Designing a minibinder against a Paenibacillus FeS cluster biogenesis protein

The target was an FeS cluster biogenesis domain-containing protein from Paenibacillus.

Target sequence: MRIEVRDAAERAIINRLGGSGFTLKLVYDSEGCGCAVSGVPQIWVIDPIEPSADNPAAALSPVLILYEKRQEVFFEEQMRLDYDTEKKAFQLKSDQQIYNAGITLLDKRSAAGERR

Starting binder: SEREIALELENFFAERAKNAKSKEEAERIYLEFRDKAVSLGVKPKDVKYSVSYDENGNLVFTVFFELPSRIYRLRMHKGRLSVRSLPV

Co-folded model of the target and the binder:
């Protein structure tokens, strides 16, 4: 599975997160609203980690985007990540469909470190 | 067998989803598909769906189901079924 990160998306990521200190992860969320809910792709911002067999890379440049191997079936082999400047939202598409045109980055960094 | 279950679910979905045009129709068909899959031994948590649209506004209706060795994706788009599966 491969994601082409378009220039507008790269710029938006860098403007929000800087050039380092994060890894992106594509997630298929099907449990957010209860039973019988259509699954939606999300993009998480996580602490830097390397690709692995269980979390391979969909993109290595200009930014690292990982995905879970077990979620590969939910996505197509070739996709593009873009950014809509009017809506201030990311877009994940393929030649066949618009997966999600209203993606906001969900920052999950240090969530496991919260102790209070 | 697992292959026979997958073929039966494929045929069930193809027949019902072929003319689906709206999200509401797809949601109703999904519930019927899930009930069918459960009747064949698939756990409810292992059946999922997605509704999206192409650039021309045509419905892209997809169901997913997991069997012991493989997970399946059935997609109906403009009246055409496509099937993909991956090892679990």
């Amino acid at each position: 599975m491969r994601i082409e990160v378009r220039d507008a998306a790269e710029r938006a990521i860098i403007n929000r997160l800087g050039g380092s200190g994060f890894t992106l992860k594509l997630v298929y969320d099907s449990e957010g609203c209860g039973c019988a809910v259509s699954g939606v792709p999300q993009i998480w911002v996580i602490d830097p980690i390397e690709p692995s067999a269980d979390n391979p890379a969909a993109a290595l440049s200009p930014v690292l985007i990982l995905y879970e191997k077990r979620q590969e079936v939910f996505f197509e082999e070739q996709m593009r990540l873009d950014y809509d400047t009017e809506k201030k939202a990311f877009q994940l598409k393929s030649d066949q469909q618009i997966y999600n045109a209203g993606i906001t980055l969900l920052d999950k960094r240090s969530a496991a470190g919260e102790r209070r | 067998s697992e292959r026979e279950i997958a073929l039966e679910l494929e045929n069930f979905f193809a027949e019902r989803a072929k003319n689906a045009k709206s999200k509401e129709e797809a949601e109703r068909i999904y519930l019927e598909f899930r009930d069918k899959a459960v009747s064949l031994g698939v756990k409810p948590k292992d059946v999922k769906y997605s509704v999206s649209y192409d650039e021309n506004g045509n419905l892209v209706f997809t169901v997913f189901f997991e069997l012991p060795s493989r997970i399946y994706r059935l997609r109906m788009h403009k009246g055409r079924l496509s099937v993909r599966s991956l090892p679990v």

Nothing was measured in the lab: every structure and outcome here was a computational prediction.

Round 1. In silico, Y49T with F64Y lowered affinity sharply relative to the starting binder, which remained the working design. In the binder's first strand, Y49 had lain against target A36, V37 and S38 and hydrogen-bonded to that loop's backbone. Threonine kept the backbone pairing with target G39 but packed only against V37. Y64, in the second strand, still covered target V73 and F74, so lost loop coverage was a plausible cost, though either substitution could have contributed.

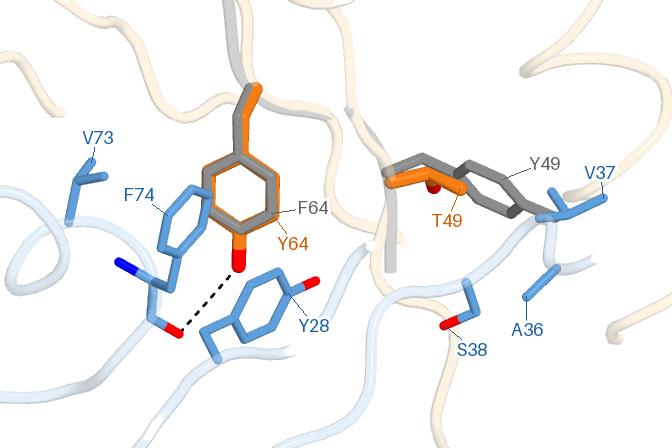
Y49T and F64Y near target A36, V37, S38, V73 and F74, with old side chains gray, new ones orange and target residues blue. Only one of the repeated predictions is pictured each time, with dashes for its possible hydrogen bonds; some don't hold up in repeat predictions, and the text doesn't count them.

Round 2. For S52T with F64W, predicted binding was on par with the working design, and neither was kept. Threonine preserved serine's hydrogen bond to target Q97. Tryptophan still packed against the target's helical V73 and F74 and added a bond to the V73 backbone, suggesting room for a larger ring.

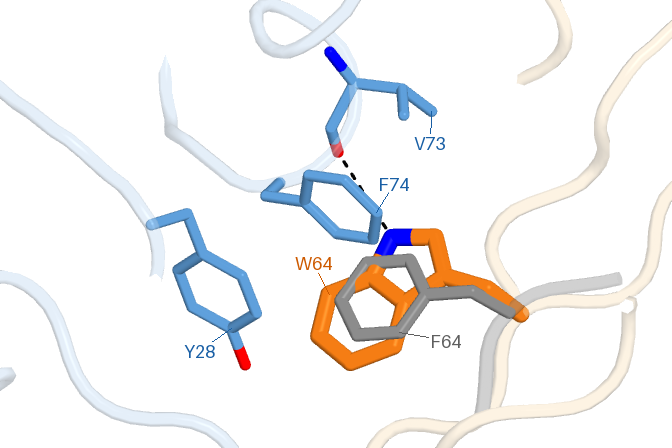
F64W beside target Y28, V73 and F74.

Round 3. The Y49R, R75M variant was predicted to bind more weakly than the working design. Arginine reached the backbone of target C35 and A36 but gave up tyrosine's packing and the G39 pairing. In the third strand, methionine could not maintain R75's salt bridge to target E76.

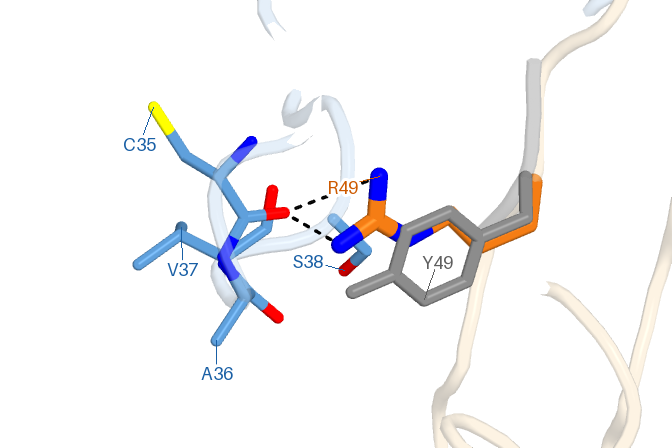
Y49R beside target C35, A36, V37 and S38.

Round 4. Computed affinity fell steeply with F64L and R84L. These removed the ring against target V73 and F74 and the fourth strand's salt bridge to target E77. The complex could not be modelled reliably, so what the leucines did was unknown.

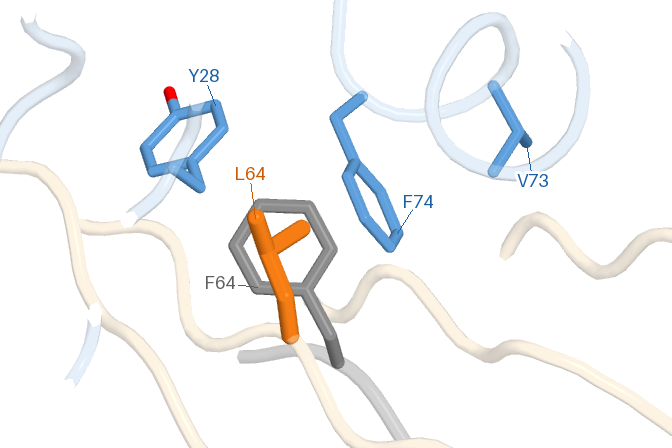
The F64L site with target Y28, V73 and F74.

Round 5. With R73Q and L86Y, predicted binding was much weaker than the working design's. Binder R73 had hydrogen-bonded to the backbone of target V73 and F75, whereas the shorter, neutral glutamine reached only V73. In the fourth strand, tyrosine packed against target E72 and V73 as leucine had, so its contacts revealed no obvious fault.

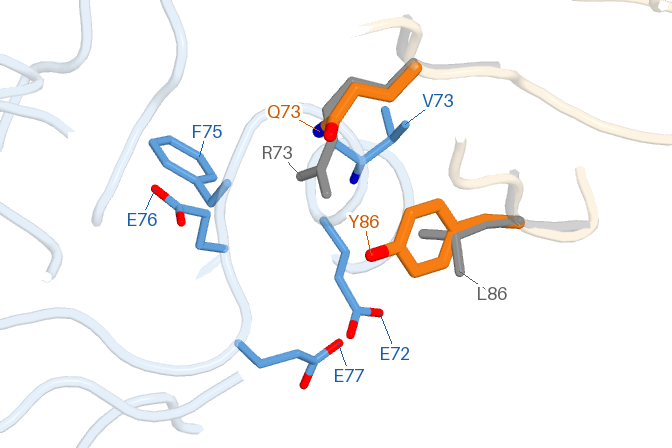
R73Q and L86Y near target E72, V73, F75, E76 and E77.

Round 6. The R34D, L86Y variant was also expected to bind far more weakly. In the binder's second helix, R34 had only grazed target A36, and aspartate made no lasting contact. Y86 touched target V73 but not E72. A second large drop with L86Y suggested that tyrosine fitted poorly here, although it was never tested alone.

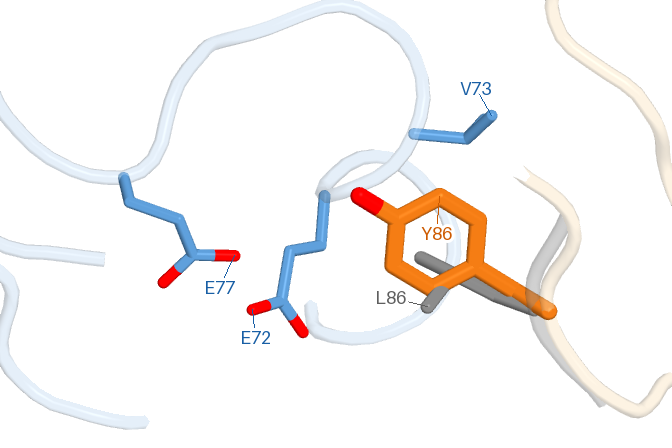
L86Y beside target E72, V73 and E77.

Round 7. In silico, L31F with Y49H left affinity about level, and the working design stood. Phenylalanine, in the second helix, settled against target A36, which leucine had scarcely reached. Histidine lost tyrosine's hydrogen bonds to the loop but kept the packing on target V37 and S38 and the G39 pairing. The tyrosine hydroxyl therefore seemed dispensable, at least alongside F31.

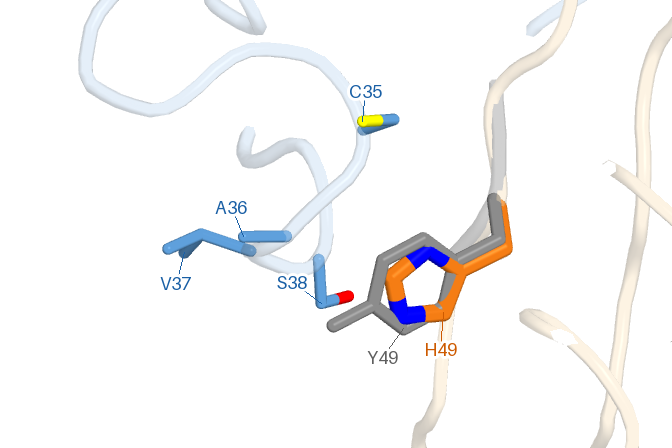
Y49H beside target C35, A36, V37 and S38.

Round 8. Predicted binding was far weaker for Y49K with V60I. Lysine replaced the ring on the target loop with a flexible, charged chain, while isoleucine enlarged a second-strand residue that had rested against target Q97. No trustworthy arrangement emerged to show which mattered.

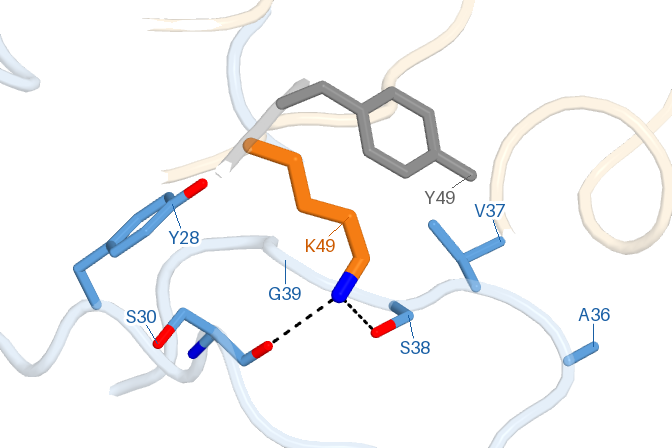
The Y49K site with target Y28, S30 and A36 through G39.

Round 9. The K48T, V51Q variant was expected to bind less well than the working design. In the first strand, the long K48 side chain had spanned target S30 and F74, but threonine reached only S30. Q51 kept the backbone bond to target S38. Binder R84 also lost its salt bridge to target E77, so the cost may have spread beyond the substituted sites.

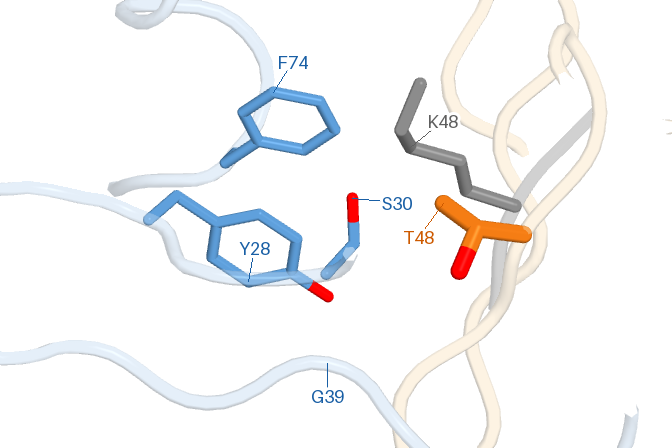
K48T beside target Y28, S30, G39 and F74.

Round 10. Computed affinity improved with I71A and R84K, and both entered the working design. Alanine, in the third strand, still touched target V73. Lysine kept the salt bridge to target E77 without arginine's additional packing. Less bulk may have let the sheet sit more comfortably, but neither substitution could be credited separately.

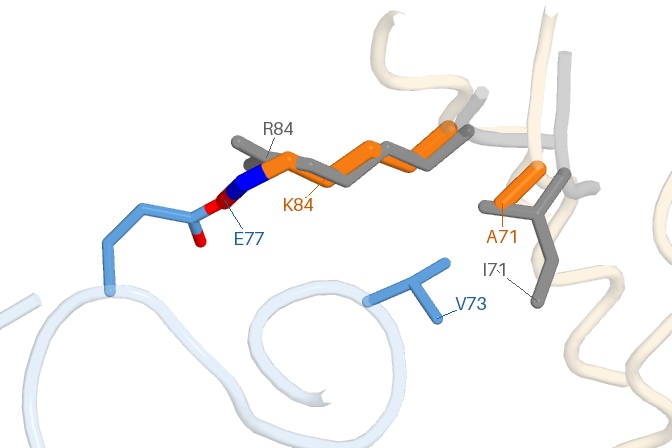
I71A and R84K with target V73 and E77.

Round 11. For D54Y with R73T, predicted binding was much weaker than that of the new working design. Binder D54 had only brushed target Q96, Q97 and I98, and no dependable model of the variant emerged. Threonine was probably too short to make R73's bonds to the target backbone, consistent with the glutamine result.

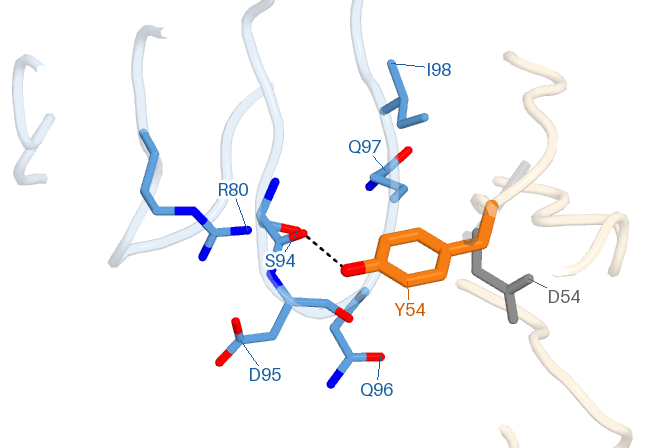
The D54Y site with target S94 through I98.

Round 12. The Y30F, A71L variant was expected to lose a great deal of affinity. In the second helix, Y30 had packed against target A36, which phenylalanine hardly touched. L71 still met target V73. Restored bulk at 71 may have hurt, as round 10 would suggest, but the loosened helix contact was another candidate.

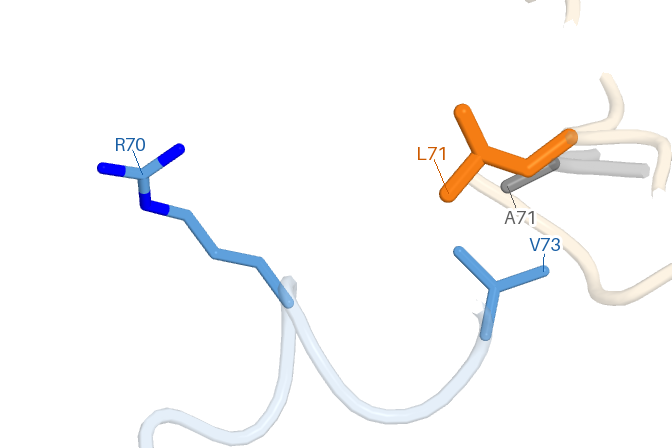
A71L beside target R70 and V73.

Round 13. In silico, R70Y with R75M matched the working design and was not adopted. Neither residue at binder position 70 engaged the target steadily. M75 gave up the salt bridge to target E76 but retained packing on Q96. That bridge thus looked expendable, pointing to Y49R as the likelier liability in round 3.

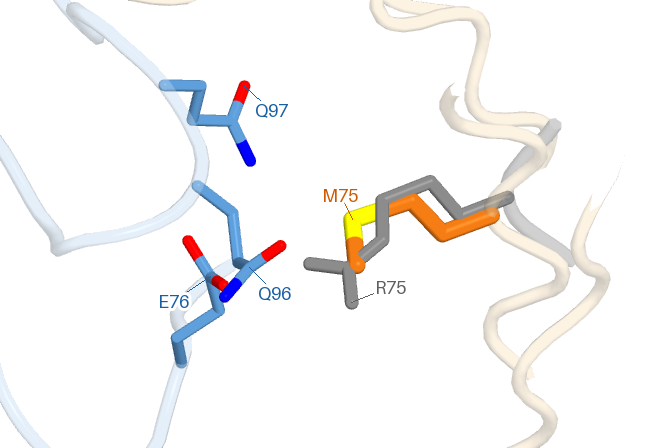
R75M beside target E76, Q96 and Q97.

Round 14. Predicted binding dropped heavily with R75S and L86H. Unlike methionine, serine lost touch with the target altogether. Histidine still lay against target E72 and V73, but binder Y49 lost its backbone bonds to target Y28 and G39. A polar ring at 86 may again have disturbed the fit, though the short serine could also have been responsible.

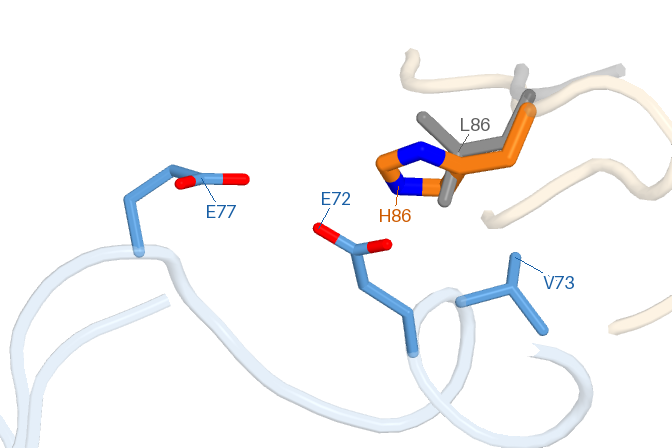
L86H beside target E72, V73 and E77.

Round 15. The R34L, Y53L variant was predicted to bind more weakly than the working design. L34 gained packing on target C35, and L53 kept the first strand's backbone pairing with target I98. However, binder Y49 and V51 lost hydrogen bonds to target S38, hinting at a shift along the loop.

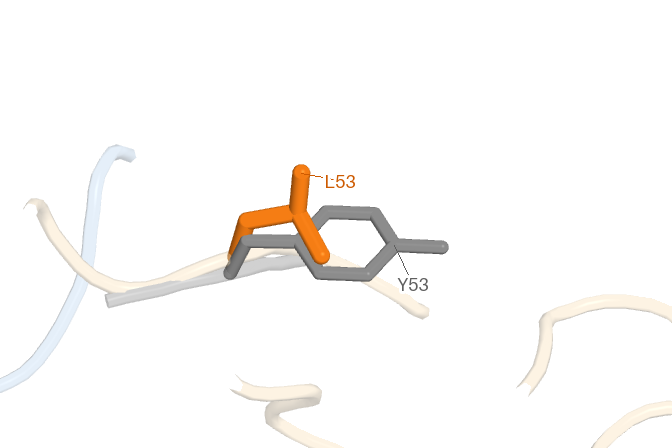
Y53L, with no target residue near enough to be drawn.

Round 16. Computed affinity declined with Y30K and K48R. Lysine abandoned the tyrosine's contact with target A36, while R48 stayed against target F74 and hydrogen-bonded to S30. The binder's bonds to target S38 again disappeared, perhaps because its helix no longer supported the loop in the same way.

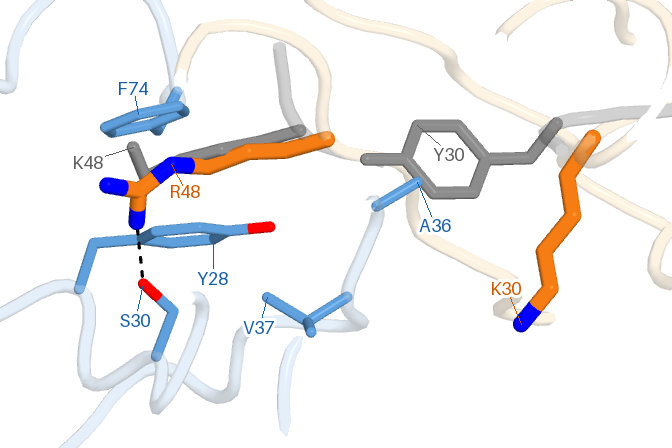
Y30K and K48R near target Y28, S30, A36, V37 and F74.

Round 17. With L31W and Y49L, predicted binding was comparable to the working design's, and neither was retained. Tryptophan lost L31's contact with target A36. L49 packed only against target S38 but preserved the backbone bonds to Y28 and G39. Position 49 apparently did not need a ring.

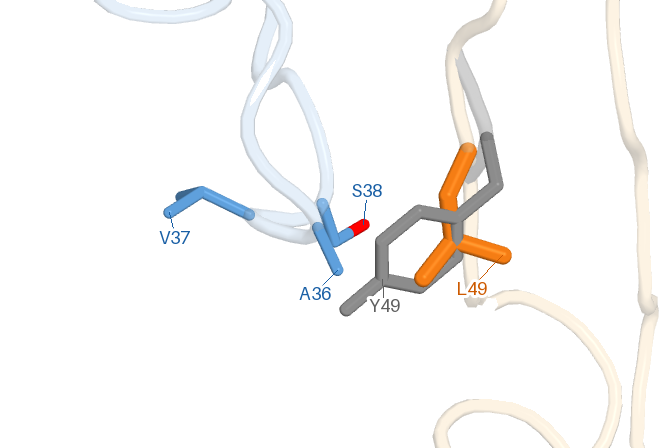
Y49L beside target A36, V37 and S38.

Round 18. The S52T, Y72W variant was expected to bind more strongly, and it became the working design. T52 kept the hydrogen bond to target Q97, and W72, in the third strand, only skimmed target V73, as tyrosine had. These contacts did not explain the gain. S52T had been part of a neutral pair in round 2, but the different background prevented crediting Y72W alone.

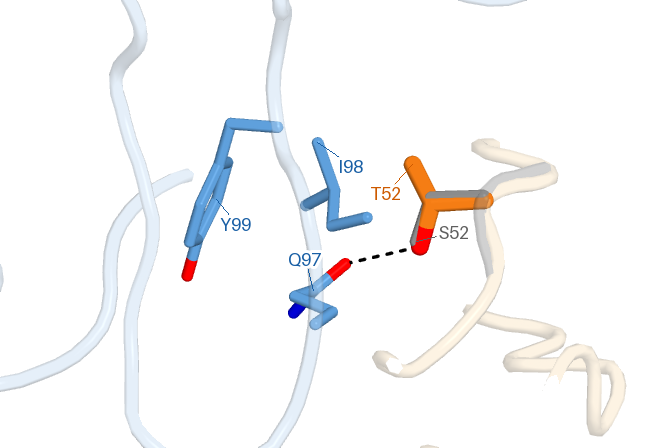
S52T beside target Q97, I98 and Y99.

The best design overall carried S52T, I71A, Y72W and R84K. It had a confidently modelled interface and was predicted to bind far more strongly than the starting binder.

Final binder: SEREIALELENFFAERAKNAKSKEEAERIYLEFRDKAVSLGVKPKDVKYSVTYDENGNLVFTVFFELPSRAWRLRMHKGRLSVKSLPV

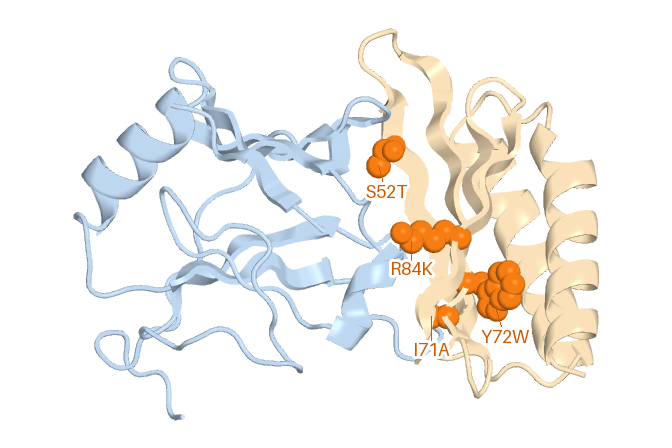
The final complex, with the target pale blue, the binder pale orange and the substituted side chains as orange spheres.

The predictions favored a binder whose first strand made backbone bonds to target S38 and G39 through positions 51 and 49, and to I98 through 53. At 49, tyrosine, histidine or leucine served, whereas variants carrying threonine, arginine or lysine fared worse. Binder Y30 against target A36, a long K48 against S30 and F74, and a small hydroxyl side chain at 52 for Q97 supported this strand.

Around target V73 and F74, the models preferred phenylalanine or tryptophan at binder position 64, alanine at 71 and leucine at 86, with tryptophan nearby at 72. They favored arginine at 73 for the target backbone and lysine at 84 for E77. Position 75, near target E76 and Q96, seemed to need length more than charge. Since every substitution came paired, the cautions remained tentative: avoid polar rings at 86, tyrosine or leucine at 64, added bulk at 71, replacing Y30, and shortening the side chains at 48, 73 or 75.